Designing a helical minibinder against ribosomal protein L6

The target was 50S ribosomal protein L6, a component of the large ribosomal subunit. Its site combined strands, loops and a helix, with hydrophobic side chains lying among charged ones. All structures and binding effects described here were computed; none were measured.

Target sequence: MTIVNRILVIPENVQVIIKEKEQKIEVSGPRGKLELKMFPEVKVVQEGNKIFTKKIDTKRNSIVRKAYALTGTMNSLLYNALEGVKNGHSEPLVIKGVGYKVLTKAKKLEFSLGKSHTDELVIPEGLEVNCPDNTQIIIQGINKEKVGQFAAQMRKLRSHRPYKLKGVYYKEEKVKLKEGKAGINK

Starting binder: GDDDEDLAKFFREREKQHREDEQQLRDMEREARRKGDEKSLRQVEKFWRLLEEMQREFEELKRQQ

Predicted structure:
Amino acid sequence: MTIVNRILVIPENVQVIIKEKEQKIEVSGPRGKLELKMFPEVKVVQEGNKIFTKKIDTKRNSIVRKAYALTGTMNSLLYNALEGVKNGHSEPLVIKGVGYKVLTKAKKLEFSLGKSHTDELVIPEGLEVNCPDNTQIIIQGINKEKVGQFAAQMRKLRSHRPYKLKGVYYKEEKVKLKEGKAGINK
Amino acid sequence: GDDDEDLAKFFREREKQHREDEQQLRDMEREARRKGDEKSLRQVEKFWRLLEEMQREFEELKRQQ
């Protein structure tokens, strides 16, 4: 599902408090609470259980295009916060490569990625990680940014090579392998 | 792309977004009327006024370019 600066509907079990003086938005629901910083170029309009983002009125033409872009960004951040506090966010990853694997411990992940040592990552506060097997990872949390950052951190443990599909990948990532002579005749 | 083509693309994208916002409001209005949801109908009316203000601001921006 793609969100493009739409009128957002606040679920019944979610509350939104706009603190305009502090330039902050609090979003709370069954799974927890998030705080968002507002962009000064964007006004958040709430009518009942519906929220919309618009550009604040300004005569400073030099920033107008950026202001329009930020309305979309703020809208997406609000959408993600509403979804996160209600249902949570999940990012599935897979490990590819012979002998590559992951093991979960209470608060850590241990990766075997073909190096002379294992790599360890501490699971950040607010996230949960489940490994259904030693090649699958599911990151869960209410803060989509934190989920994404941890996923990116995992992917950086082994640099992806242009000729080989080895490392940590998003589950639905389509990897474009650069064609090399090893894969072509003669 | 040069700056003139980028600006034209920007305006086209904003015009498309406005039409999508109008369509969303029409859909929300239709559903609220079907359910007899007067509270939602009042909310939708306020957002129609907001979209009209935003469109006026956008048209003024286009004239300045």

The binder's first helix ran past target N5, I7 and Y68, while its second crossed target E47, K50 and F52. Each design mutated the best binder so far, called the incumbent.

K46R came first, and predicted binding worsened greatly. In the second helix, the lysine had formed a salt bridge with target E47. Arginine kept the charge, yet no reliable complex emerged; the contacts did not reveal why.

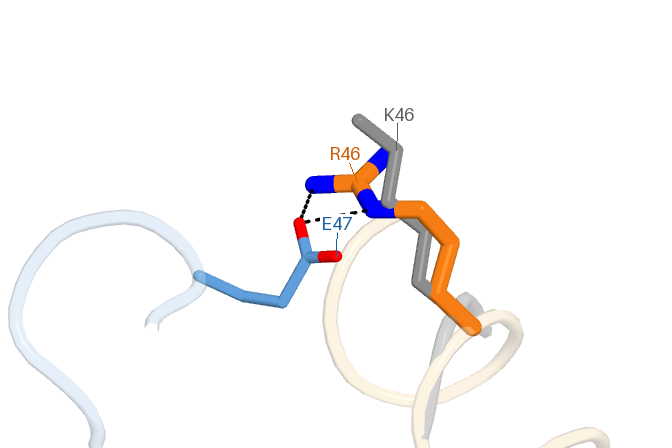
Binder mutation K46R near target E47, with the old side chain gray, the new one orange and target residues blue. Only one of the repeated predictions is pictured each time, with dashes for its possible hydrogen bonds; the discussion ignores those that don't recur across predictions.

E57D brought a predicted loss of affinity. This second-helix glutamate had paired with target K55, close to the like-charged target D57. The shorter aspartate may have reached the lysine less easily, but its placement was uncertain.

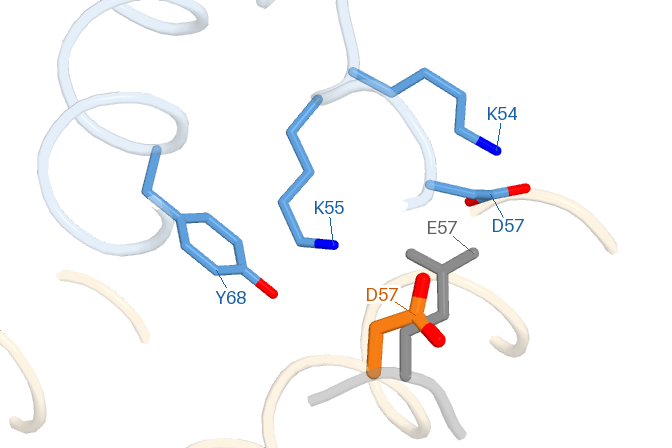
Binder E57D with target K54, K55, D57 and Y68.

With F47E, modelled affinity fell far below the incumbent's. The second-helix phenylalanine had rested against target I7, E47, K50 and F52. No dependable pose was found, plausibly because a carboxylate was costly to bury among hydrophobic groups and beside another acid.

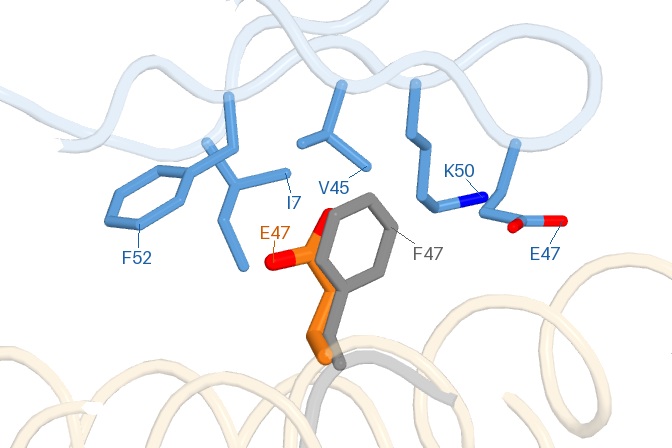
Binder F47E, overlaid on the earlier pose, with target I7, V45, E47, K50 and F52.

For E57R, binding was predicted to be much weaker. The binding geometry was unresolved, but reversing the charge presumably replaced attraction to target K55 with repulsion.

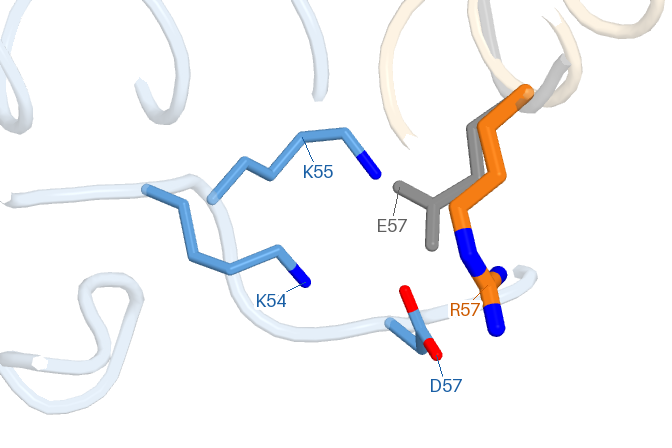
Binder E57R, overlaid on the earlier pose, with target K54, K55 and D57.

Q24L with E57Y produced a large predicted loss. Leucine could not reproduce the first-helix glutamine's hydrogen bond to the backbone of target I7, and tyrosine lacked the charge to pair with target K55. Either could have mattered, and the design could not be placed with confidence.

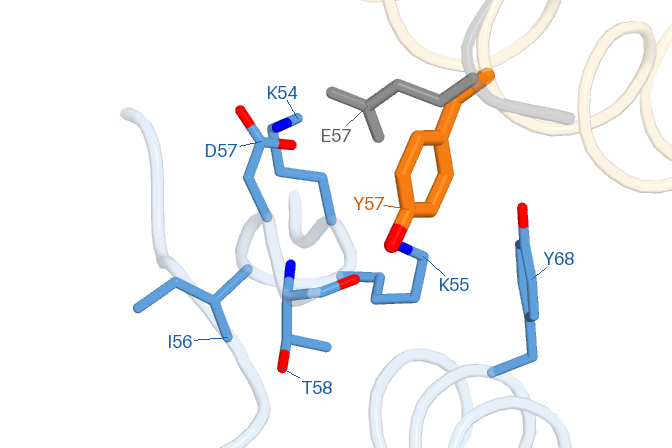
Binder E57Y, overlaid on the earlier pose, with target K54, K55, D57 and Y68.

G1S with F47I raised computed affinity above the incumbent's. Binder position 1, in a loop, made no lasting contact before or after. Isoleucine retained the phenylalanine's partners, target I7, E47, K50 and F52, so a smaller hydrophobe apparently sufficed. Binder Q17 and D21 gained contact with target R6, while Q17 lost a hydrogen bond to the target N5 backbone. Neither mutation was tested alone, and both were carried forward.

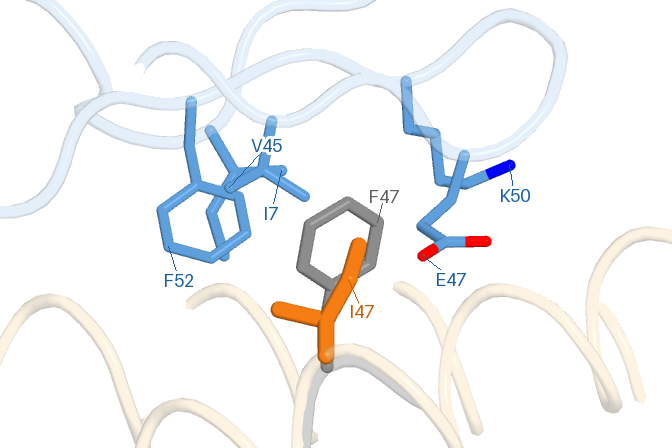
Binder F47I with target I7, V45, E47, K50 and F52.

When D21Q and Q24F were combined in the first helix, predicted binding worsened. Position 21 left target R6 to hydrogen-bond with the target N5 backbone. F24 touched target I7, V9 and K50, but gave up the glutamine's hydrogen bonds to the backbone of target R6 and I7. The new contacts perhaps failed to repay those losses, though the two effects could not be separated.

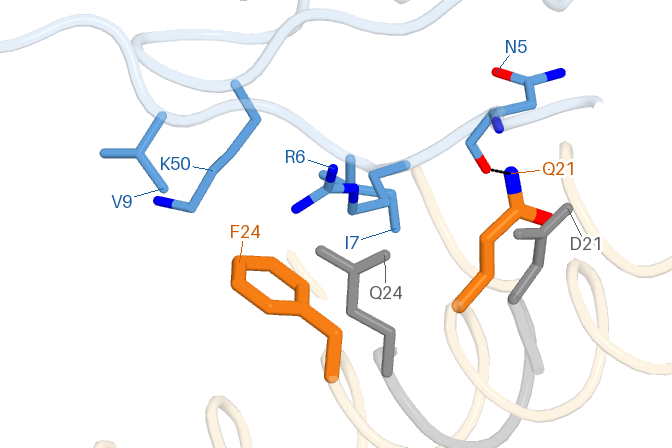
Binder D21Q and Q24F with target N5, R6, I7, V9 and K50.

M54E gave a predicted gain in affinity. The second-helix methionine had leaned on target K54, whereas glutamate formed a salt bridge with target R6. Binder Q17 also moved from that arginine to target T2 and I3, hydrogen-bonding to the latter's backbone. An acid seemed to suit this basic neighborhood, and the design became the incumbent.

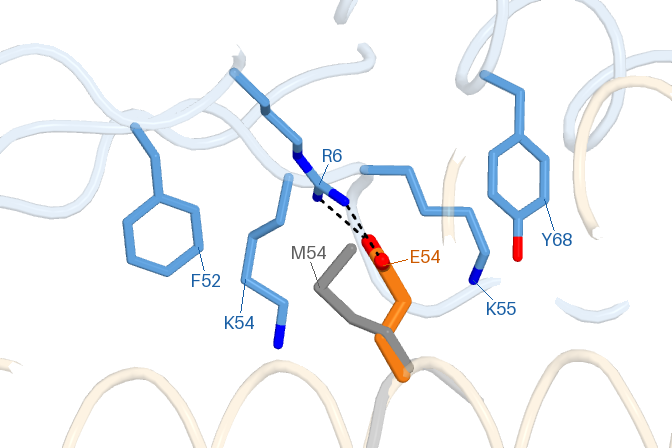
Binder M54E with target R6, F52, K54, K55 and Y68.

L51G with E54D put modelled affinity far behind the incumbent's. Glycine removed the leucine's contact with target F52 and may have destabilized the second helix. The shorter acid paired with target K54 instead of R6, and binder Q17 lost target T2 and I3. The decline could not be assigned to either mutation alone.

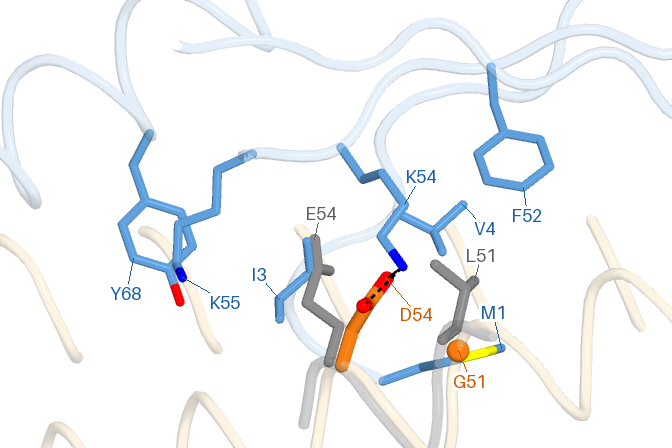
Binder L51G and E54D with target I3, F52, K54 and Y68.

For Q24V, the prediction was much poorer binding. Valine still touched target N5 and I7, but could not hydrogen-bond to the target backbone, and binder Q17 again lost its contacts. This single mutation suggested that the glutamine's amide mattered, consistent with the leucine and phenylalanine designs.

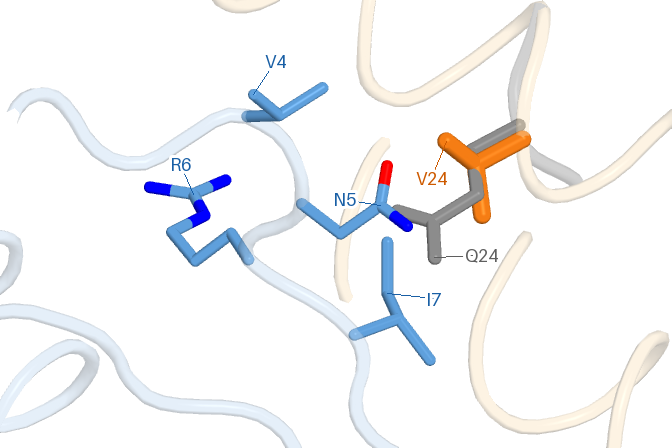
Binder Q24V with target V4, N5, R6 and I7.

L50M left predicted affinity about level. In the second helix, methionine kept the leucine's contact with target F52 and added target V45, while binder Q17 lost target T2 and binder V44 lost target K50. Either hydrophobe seemed acceptable, and the incumbent stayed.

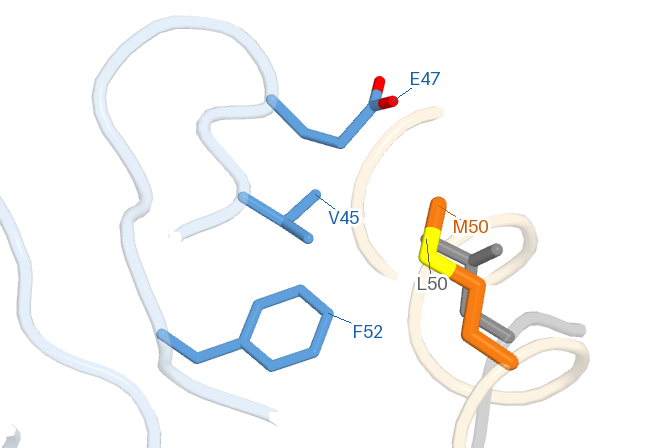
Binder L50M with target V45, E47 and F52.

With F10W, computed affinity roughly matched the incumbent's. Both rings at this first-helix position lay against target R65 and Y68, and the larger was not retained. Binder Q17 lost target T2 and I3 here too, so that loss alone probably did not explain the earlier declines.

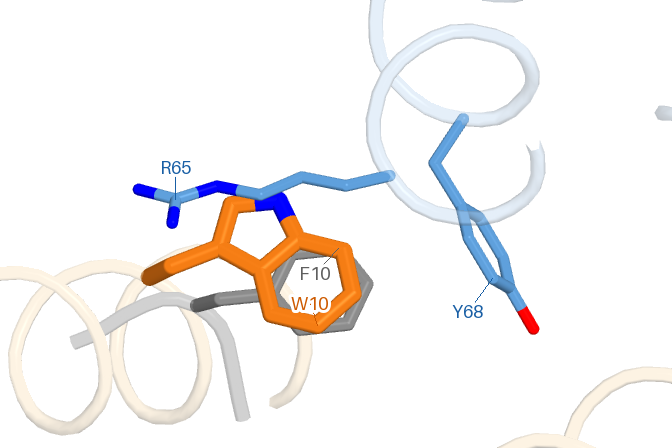
Binder F10W with target R65 and Y68.

Under Q17L and M28W, both in the first helix, predicted binding worsened sharply. Leucine lost the glutamine's hold on target T2 and I3. Tryptophan added target V9 to the methionine's partners, I7 and K50, but binder S40 and Q43 lost their hydrogen bonds to that lysine, and Q24 lost one to the target R6 backbone. The bulky ring may have disturbed these bonds, although its effect was not isolated.

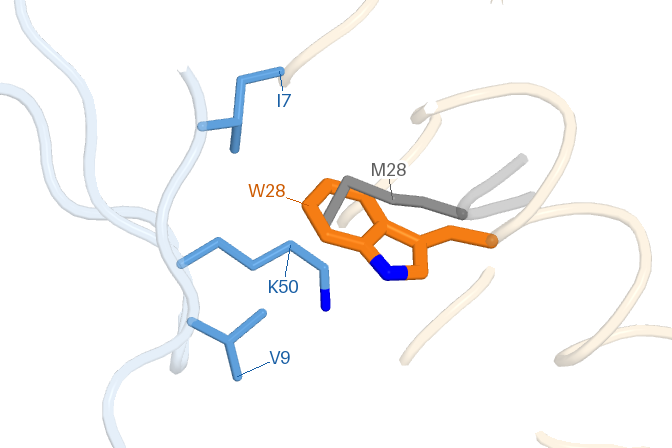
Binder M28W with target I7, V9 and K50.

L61Y yielded a predicted affinity gain. Near the end of the second helix, leucine had touched only target V64. Tyrosine reached target N61 as well, and binder Q64 gained a hydrogen bond to that asparagine. The larger side chain probably covered the target helix more fully, and the mutation was kept.

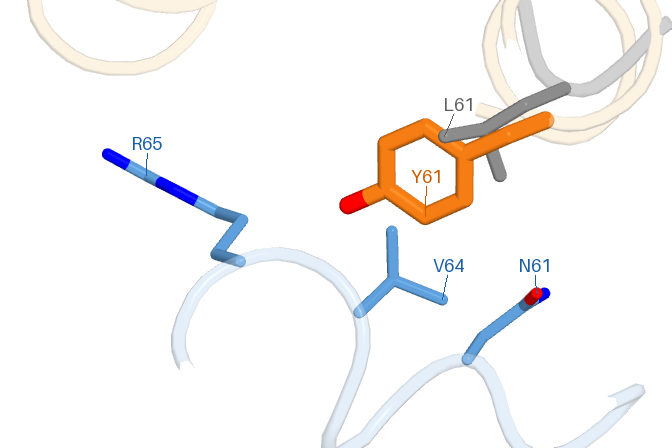
Binder L61Y with target N61, V64 and R65.

F10E dropped modelled affinity far below the incumbent's. Glutamate formed a salt bridge with target R65 but lost the ring's packing against that residue and target Y68. Since tryptophan had been tolerated, this patch appeared to prefer a broad aromatic face to a complementary charge.

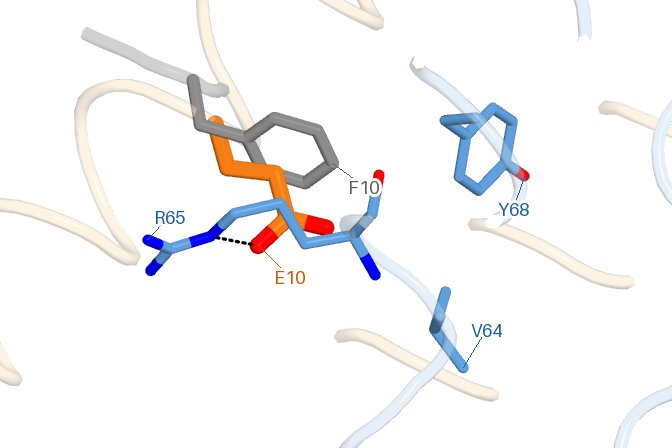
Binder F10E with target V64, R65 and Y68.

The best design overall carried G1S, F47I, M54E and L61Y. It had a confidently modelled interface and was predicted to bind far better than the start.

Final binder: SDDDEDLAKFFREREKQHREDEQQLRDMEREARRKGDEKSLRQVEKIWRLLEEEQREFEEYKRQQ

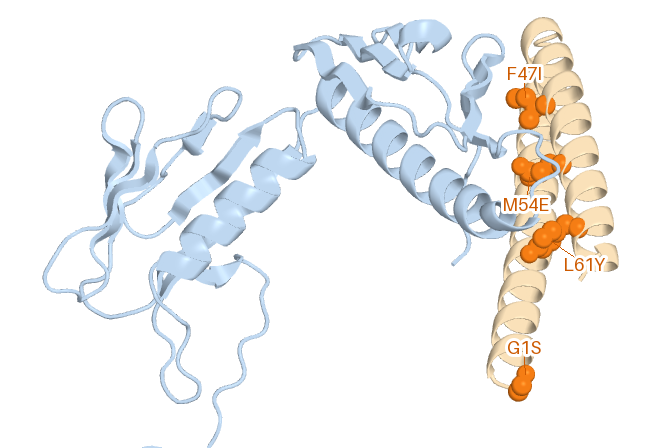
The final complex, with the target pale blue, the binder pale orange and side chains that differ from the start as orange spheres.

The predictions favored a hydrophobic center, with binder I47, L50 and L51 against target F52, and L25 and M28 against target I7. They also favored an aromatic residue at binder position 10 against target R65 and Y68, and tyrosine at 61 against target N61 and V64. The preferred polar partners were binder Q24 for the backbone of target R6 and I7, E54 for target R6, E57 for target K55, and K46 beside target E47.

The predictions argued against acids at binder positions 10 and 47, hydrophobic replacements for Q24, and swapping K46 or E57 even for a like charge. Glycine at 51, aspartate at 54, glutamine at 21, leucine at 17 and tryptophan at 28 were suspect too, but each was seen only alongside another mutation.